# An antibody Fv against a Microvirga cold-shock protein

A glutamate sits in a short, acidic loop of this Microvirga cold-shock protein, just ahead of a strand bearing exposed phenylalanines. Our antibody Fv is modelled across both features. All structures and outcomes here are computed, with each sequence change judged from a predicted complex and nothing measured.

Target: MMTDKVKSYDEAEGFGFIQPDDAGQDVFVNAIAVERAGLSDLVAGQMASFDTFIDRRSGMIAIHDVEAA

Starting Fv: VH: QVQLVQSGAEVKKPGASVKVSCKASGYNFDERKIHWVRQAPGQGLEWMGYILPGIDQIEYNQKFKDRVTMTRDTSTSTVYMELSSLRSEDTAVYYCARLFSLRDPEDYWGQGTLVTVSS VL: DVVMTQSPLSLPVTLGQPASISCRSSQSLLKSNGKTFLHWFQQRPGQSPRRLIYKVSDRASGVPDRFSGSGSGTDFTLKISRVEAEDVGVYYCSQSNPYTLTFGGGTKVEIK

Predicted complex (target, then binder):
């Protein structure tokens, strides 16, 4: 599980991005992952722990699980 | 400046399909939902669904789930809405729209596409 | 699914007088963080819809301050403090969440 900074999250849209510490690409997070963590939104600058995987349809890195740090 | 430009009006027979295009410009196409909303003559607004182009995430209104398909082409910044098994009740103006977000509360609507279904 | 119910369906008004439109949701729109994604749209004759109000009471850019929104939970109101000729059209409330968007049935405002 990685711990990185929330770059942005738009609760109205239901998605956002997390900036990884390792200088990797920004990681897409959707409302489903945020709701799994028991949250309704994320705040820019917040530290969060997450697991990632490659979404086979889009080829993008997507968040599987999120925990507020 | 954000702009959504839709394909032209169409006349279809019952049982056919229609595919309406919506070309987006002036923002990062991958990063915002595009919604489809229709309005039959003299009727209210009816949400059909949305697509988030960056990850091909789609949600349909359950009323249309069996007949609607939304797709995108990232190389042309264009989304498509296809409605199959057309009925006369599907006669409507079809709008695409990039709607409210907390970061950018402005709405941008396409000009609308009239689809007429008649025998 | 959330059902949005508007009243009245038709609202004849006198120029210069106030107008009030009601919107009720089938379930509470109050989120645990205190936000409510309840919105109002205006559609003038022959035009695309235009957002007037977002998040219950926040006016969209370029919307005159004679338009105001209020309410909470399941009960919401759009008010026009002094109706002008340009306010003729159909008004819709809507709710949004990450998965769905629902419109009310609309309220037609006309000058009598």
């Amino acid at each position: 599980m990685m711990t990185d900074k929330v770059k942005s999250y738009d609760e109205a849209e239901g998605f956002g991005f997390i900036q990884p510490d390792d200088a990797g690409q920004d990681v897409f997070v959707n409302a489903i992952a945020v709701e799994r963590a028991g949250l309704s939104d994320l705040v820019a600058g917040q530290m969060a722990s997450f697991d990632t995987f490659i979404d086979r349809r889009s080829g993008m890195i997507a968040i599987h699980d999120v925990e507020a740090a | 400046q954000v702009q959504l430009v839709q394909s032209g009006a169409e006349v279809k027979k019952p049982g056919a399909s229609v595919k309406v295009s919506c070309k987006a410009s002036g923002y990062n196409f991958d990063e915002r939902k595009i919604h489809w909303v229709r309005q039959a003559p003299g009727q209210g607004l009816e949400w059909m669904g949305y697509i988030l182009p960056g990850i091909d995430q789609i949600e349909y209104n359950q009323k249309f789930k069996d007949r609607v398909t939304m797709t995108r082409d990232t190389s042309t910044s264009t989304v498509y809405m296809e409605l199959s098994s057309l009925r006369s009740e599907d006669t409507a103006v079809y709008y695409c729209a990039r709607l409210f977000s907390l970061r950018d509360p402005e709405d941008y609507w396409g000009q609308g596409t009239l689809v007429t279904v008649s025998s | 699914d959330v059902v949005m119910t508007q009243s009245p369906l038709s609202l004849p008004v006198t120029l210069g007088q106030p107008a009030s439109i009601s919107c009720r949701s089938s379930q509470s729109l109050l989120k645990s963080n205190g936000k409510t994604f309840l919105h109002w749209f205006q559609q003038r004759p022959g035009q695309s819809p235009r957002r007037l109000i977002y998040k219950v009471s926040d006016r969209a850019s370029g919307v005159p301050d004679r338009f105001s929104g209020s309410g909470s939970g399941t009960d919401f109101t759009l008010k026009i403090s002094r109706v002008e000729a340009e306010d003729v059209g159909v008004y819709y409330c809507s709710q949004s969440n990450p998965y769905t968007l629902t419109f009310g049935g609309g309220t037609k405002v006309e000058i009598k």

Numbering runs sequentially along each chain, with no antibody scheme. Binder residues are marked HC (heavy chain) or LC (light chain), and unmarked residues are the target's. The glutamate is E13, in a stretch running from D10 to G14, and the aromatic face comprises F15, F17 and F28. Each mutant is built on and compared with the incumbent, the best design so far.

## The acidic loop and the aromatic face

HC S101V alters a CDR-H3 serine that hydrogen-bonds to D10 and lies against E13. In this variant, predicted recognition of the target is poorer, and the starting design stays. No reliable pose emerges, so I can only suggest that a branched, nonpolar side chain suits this polar spot badly.

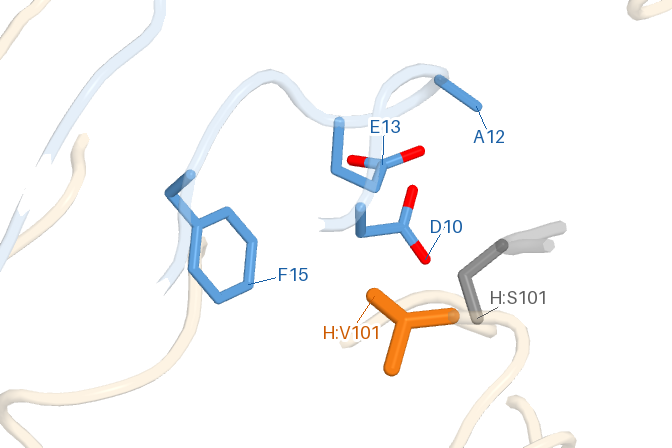
HC S101V near target D10, A12, E13 and F15, with the old side chain gray, the new one orange and target residues blue. In every panel, a dashed line is a polar contact in that particular model; the text counts only contacts that most of the models share.

HC I55, in CDR-H2, rests on F28 and M60. Swap in HC I55M and the Fv ends up a stronger predicted binder, making this the incumbent. Methionine keeps both partners and also reaches target D55. Its longer, unbranched chain probably settles more easily along this largely hydrophobic surface.

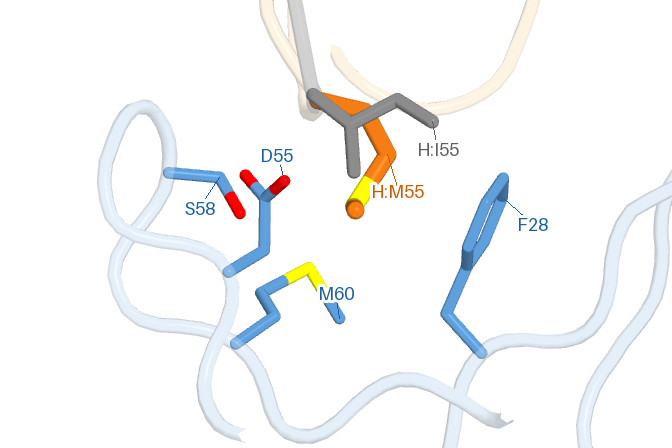
HC I55M with target F28, D55, S58 and M60.

HC G54L, LC F37V and LC P98A come together. The glycine grazes S58 and M60, the phenylalanine covers E11 and A12, and the proline lies on G14 and A31. The computed outcome against the incumbent is a loss. HC L54 reaches F17, F28 and M60, and new hydrogen bonds form from HC Q57 to N30 and LC S32 to S40. However, LC V37 has no steady partner, LC A98 keeps only A31, and LC K31 stops packing on E11. Thinner light-chain packing may outweigh the gains, though no replacement is isolated.

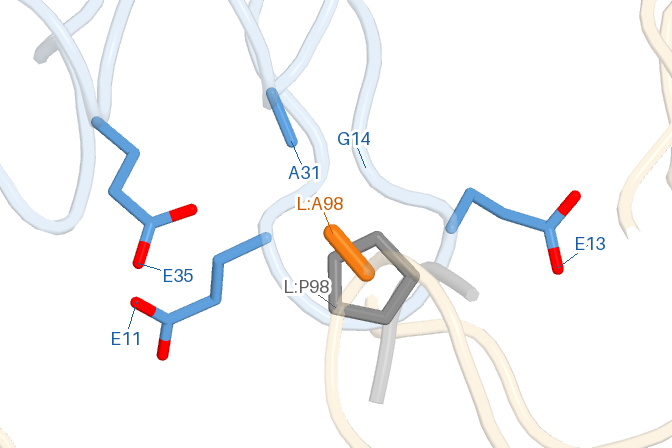
LC P98A with target E11, E13, G14, A31 and E35.

HC S101G removes the serine side chain, which in this incumbent simply leans on E13. The mutant is predicted to bind more loosely and is dropped. Glycine only skims D10, A12 and E13, although HC L102 picks up A12. Since valine also loses, the position seems to want something small and polar that still fills the space.

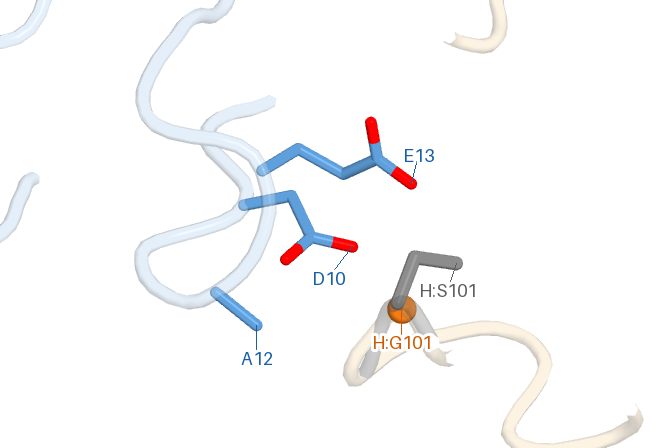
HC S101G with target D10, A12 and E13.

HC M55F puts a ring where methionine touches F28, D55 and M60. In this model, it leaves the Fv no better or worse at binding, so methionine stays. The ring trades target D55 for F17, while LC N33 gains a hydrogen bond to D41. The patch apparently accepts more than one hydrophobic shape.

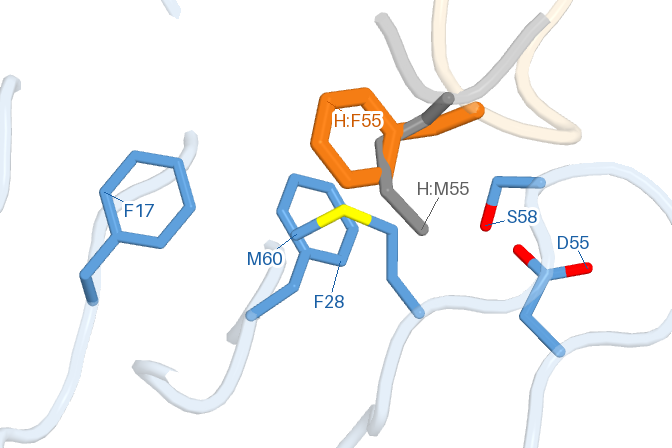
HC M55F with target F17, F28, D55, S58 and M60.

HC L52M, HC G54S and HC M55A remodel CDR-H2, where the leucine sits on F15 and F28, the glycine skirts S58 and M60, and the methionine spans F28, D55 and M60. What this does to predicted binding is essentially nothing, and the incumbent holds. HC M52 retains both rings, HC S54 brushes F17 and F28, and HC A55 keeps just F28. Either the neighbors compensate or a long side chain at HC 55 is dispensable.

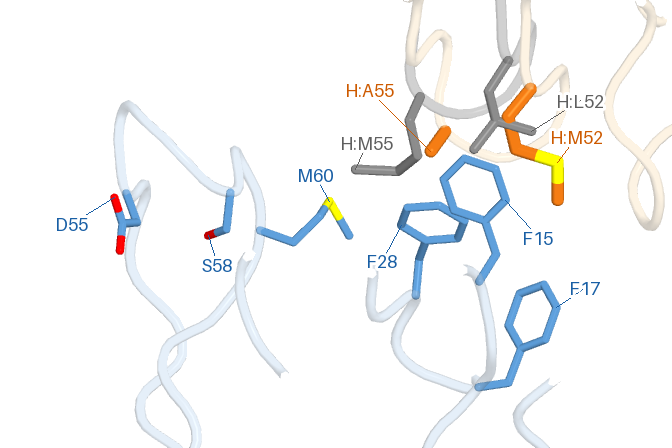
HC M55A and HC L52M with target F15, F17, F28, D55, S58 and M60.

## Around D10 and E11

HC L102P replaces a leucine that packs on D10 and E11 and hydrogen-bonds to D10 through its backbone. Modelled recognition in this variant is far poorer, and leucine is kept. The complex has no dependable pose. Proline lacks an amide hydrogen and restricts the backbone, either of which could disrupt the hold on D10.

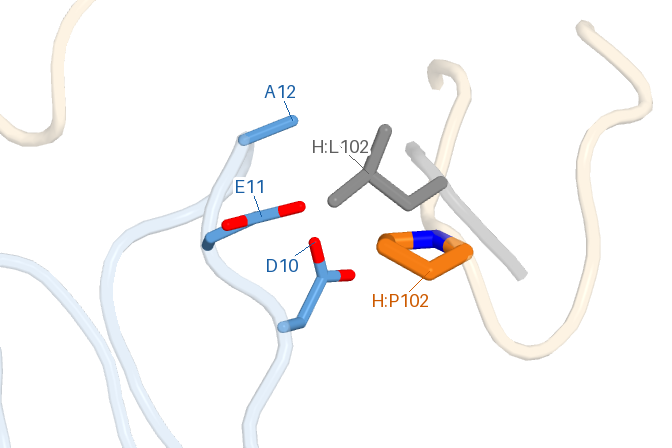
HC L102P with target D10, E11 and A12.

LC K35, in CDR-L1, forms salt bridges with E11 and D41. Swap in LC K35D and we get a weaker predicted binder, which is set aside. Both bridges go, and the aspartate sits near the like charge of E11. A new hydrogen bond from LC N33 to D41 seems too little to offset that repulsion.

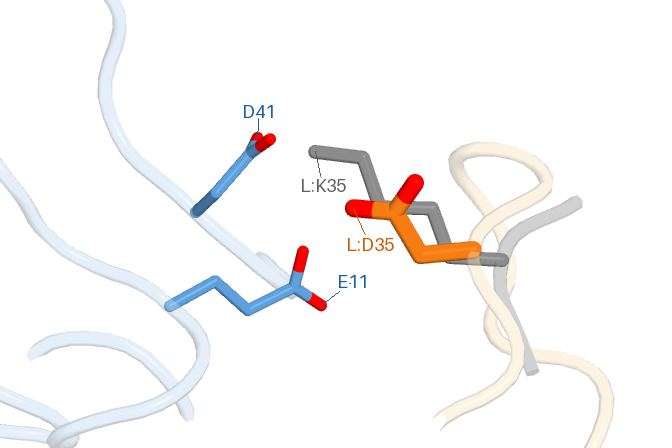
LC K35D with target E11 and D41.

HC L102W revisits the leucine lying against D10 and E11. The computed outcome is a large loss, again without a trustworthy pose, and the incumbent stands. Tryptophan keeps its amide hydrogen, so that alone cannot explain both results here. I suspect the position needs both a suitable backbone and a side chain of about leucine's size.

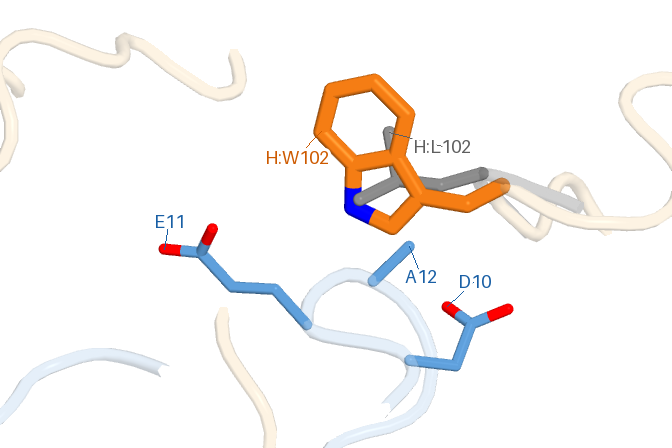
HC L102W with target D10, E11 and A12.

## E13 and the flanking contacts

HC R32A, HC F100I and HC R103N change an arginine salt-bridged to E13, a phenylalanine on A12, and an arginine whose backbone bonds to D10. This mutant is expected to bind more loosely and is not kept. HC A32 merely grazes F15, HC I100 grazes D10 and E13, and HC N103 makes no lasting contact. HC K33 acquires a salt bridge to E13 but loses its own backbone bond there, while HC D30 and HC E31 meet M60 and F17. The heavy chain seems to shift, and blame cannot be apportioned.

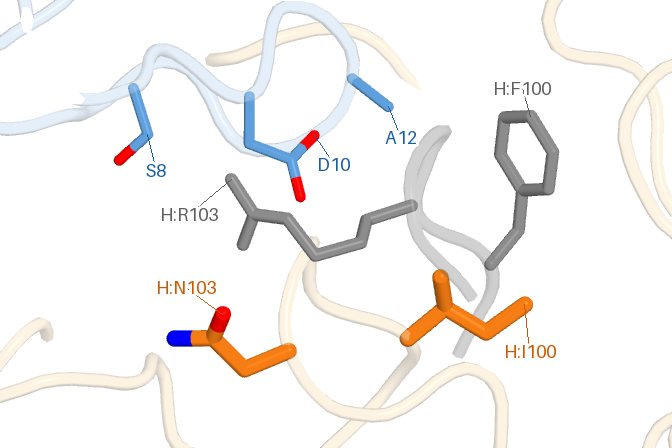
HC F100I and HC R103N with target S8, D10 and A12.

HC E31Q, HC R32L and LC F37Y alter a glutamate just touching E13 and F15, the arginine paired with E13, and the ring over E11 and A12. In this model, they leave the Fv far worse at binding, so none survives. There is no credible pose to inspect. Losing the E13 salt bridge is a plausible cause, but the added tyrosine hydroxyl could also crowd the loop.

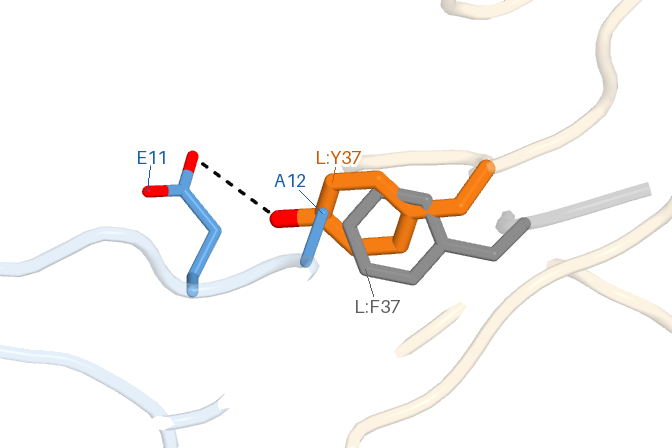
LC F37Y with target E11 and A12.

HC E31D, HC R103E and LC Y99H change that same peripheral glutamate, the arginine backbone-bonded to D10, and a CDR-L3 tyrosine that packs on helix residues I32 and E35 and hydrogen-bonds to E35. Together they improve predicted binding, and all three enter the incumbent. HC D31 remains peripheral. HC E103 keeps the backbone bond despite bringing a like charge near D10, and LC H99 holds E35 but gives up I32. These contacts do not explain the gain or single out one replacement.

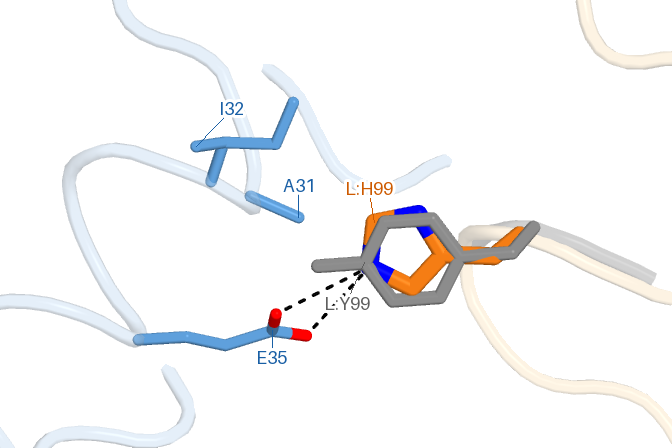
LC Y99H with target A31, I32 and E35.

## CDR-H2 over the phenylalanines

HC L52W enlarges the leucine resting on F15 and F28. Predicted recognition is poorer in this variant, so leucine remains. Tryptophan keeps F15 but loses F28, while LC N33 gains its bond to D41. Methionine reached both rings in the earlier combination, suggesting that a slimmer chain fits here better than a rigid indole.

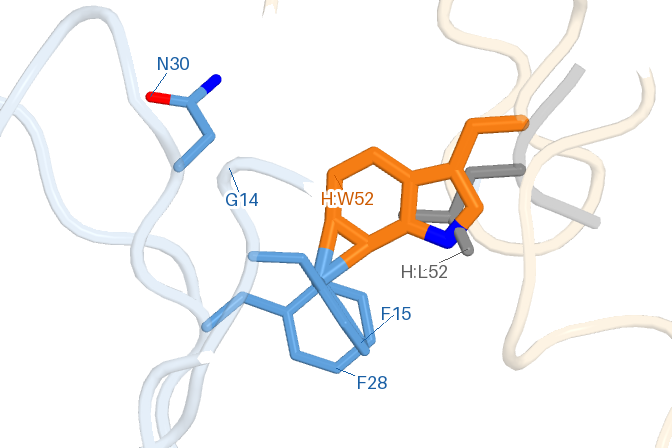
HC L52W with target G14, F15, F28 and N30.

HC G54 has only glancing contact with S58 and M60. Swap in HC G54D and the modelled Fv is a weaker binder, leaving the incumbent in place. Aspartate makes the same faint contacts, probably putting a charge beside a greasy surface with nothing to pair it.

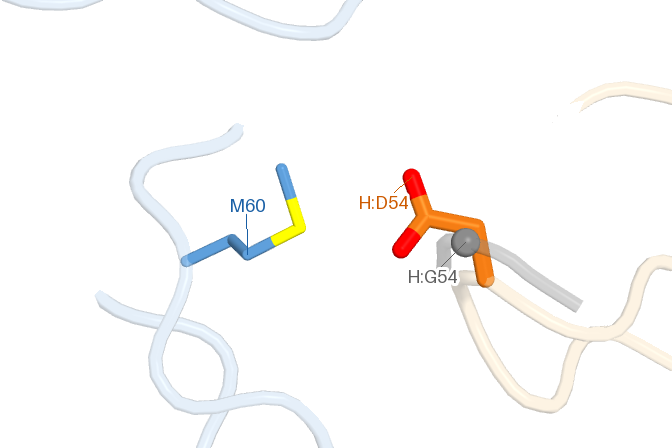
HC G54D beside target M60.

HC G54L now comes alone, replacing that same lightly engaged glycine. The computed outcome is a gain, and it becomes the incumbent. Leucine packs on F17 and F28, and LC N33 bonds to D41. Covering those rings is the likely benefit. The earlier loss with this leucine therefore probably came from its light-chain companions, although the background has since changed.

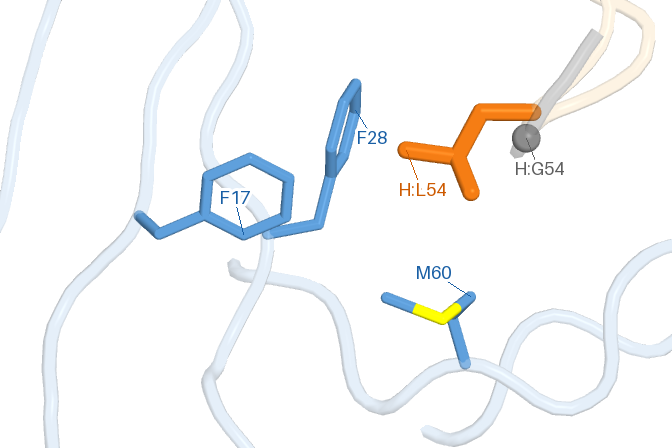
HC G54L with target F17, F28 and M60.

## Across the loop and its neighbors

HC K33F, HC L52F and HC D56M replace a lysine that packs on E13 and shares backbone hydrogen bonds with it, the leucine on F15 and F28, and an aspartate holding target R57 by salt bridge and backbone bond. The mutant is predicted to bind far more loosely and is discarded. No convincing pose remains. Removing two charged anchors while adding bulk offers several possible causes.

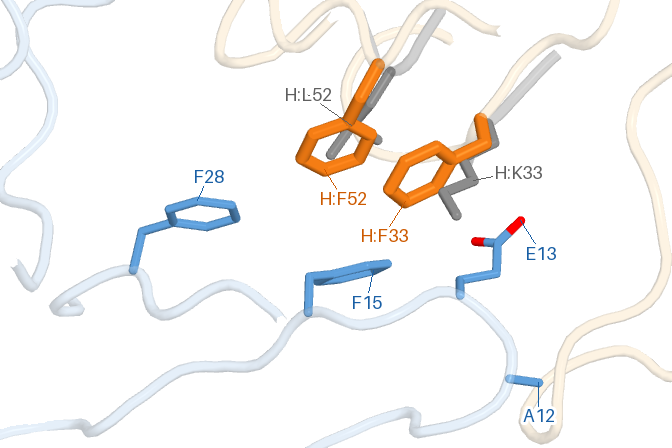
HC K33F and HC L52F with target A12, E13, F15 and F28.

HC R32S, HC L54V and LC F37I change the arginine bridging to E13, the leucine on F17 and F28, and the ring on E11 and A12. In this model, the Fv appears far worse at binding, and the incumbent stays. HC S32 only brushes F15, HC V54 trades F17 for M60, and LC I37 keeps only A12. The backbone bonds from HC K33 to E13 and HC D56 to R57 vanish, as does HC L102 packing on E11, suggesting a general loosening.

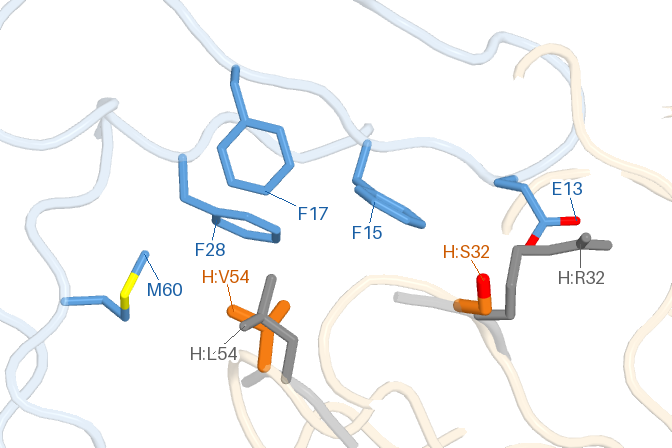
HC L54V and HC R32S with target E13, F15, F17, F28 and M60.

HC K33R, LC N33F and LC F37M alter the lysine on E13, an asparagine hydrogen-bonded to E11, S40 and D41, and the ring over E11 and A12. Their effect is to reduce predicted binding sharply, so they are not adopted. HC R33 actually adds an E13 salt bridge and a bond to the A12 backbone, and LC M37 keeps both partners. LC F33 retains only a backbone bond to S40, making the lost polar network my suspect, though it is not isolated.

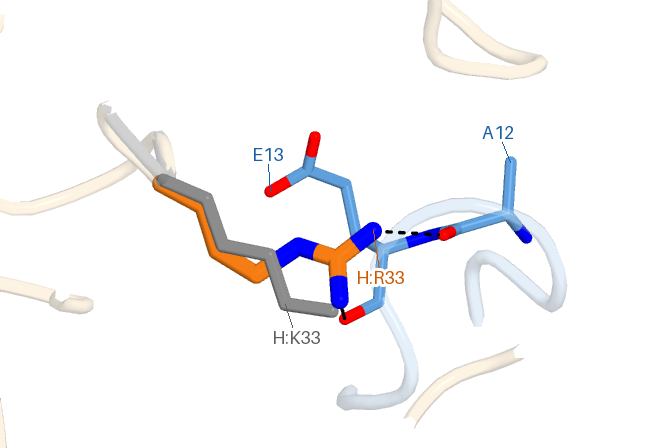
HC K33R with target A12 and E13.

## What the target wants

The best design carries HC E31D, HC G54L, HC I55M, HC R103E and LC Y99H. Its predicted binding is far better than the starting Fv's, with moderate confidence in the interface.

Final Fv: VH: QVQLVQSGAEVKKPGASVKVSCKASGYNFDDRKIHWVRQAPGQGLEWMGYILPLMDQIEYNQKFKDRVTMTRDTSTSTVYMELSSLRSEDTAVYYCARLFSLEDPEDYWGQGTLVTVSS VL: DVVMTQSPLSLPVTLGQPASISCRSSQSLLKSNGKTFLHWFQQRPGQSPRRLIYKVSDRASGVPDRFSGSGSGTDFTLKISRVEAEDVGVYYCSQSNPHTLTFGGGTKVEIK

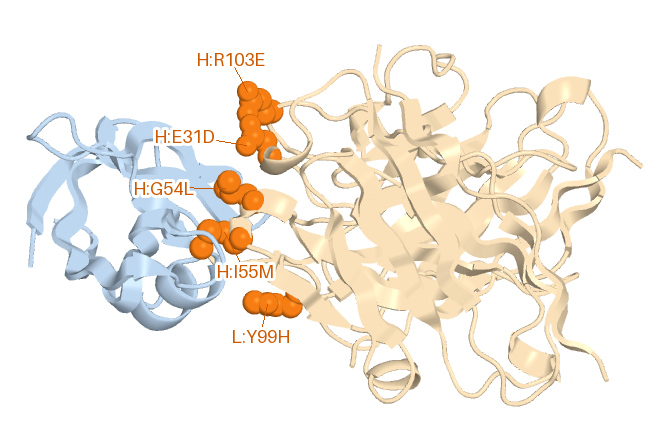
The whole final complex, with the target pale blue, the binder pale orange and side chains that differ from the start as orange spheres.

Around the acidic loop, the predictions favor positive and polar partners: HC R32 and HC K33 for E13, LC K31 and LC K35 for E11, and LC N33 for E11, S40 and D41. They also favor a close fit, with serine at HC 101, leucine at HC 102 and backbone bonds from HC 102 and HC 103 to D10. Every mutant altering HC R32 or LC F37 loses, though always alongside other replacements. At the helix, LC P98 packs on A31 and LC H99 bonds to E35.

Over the aromatic face, the predictions favor medium-sized hydrophobic side chains: leucine at HC 52 and HC 54, and methionine or phenylalanine at the more forgiving HC 55, with HC D56 pairing with target R57 alongside. They argue against aspartate at HC 54 or LC 35, tryptophan at HC 52 or HC 102, proline at HC 102, and valine or glycine at HC 101.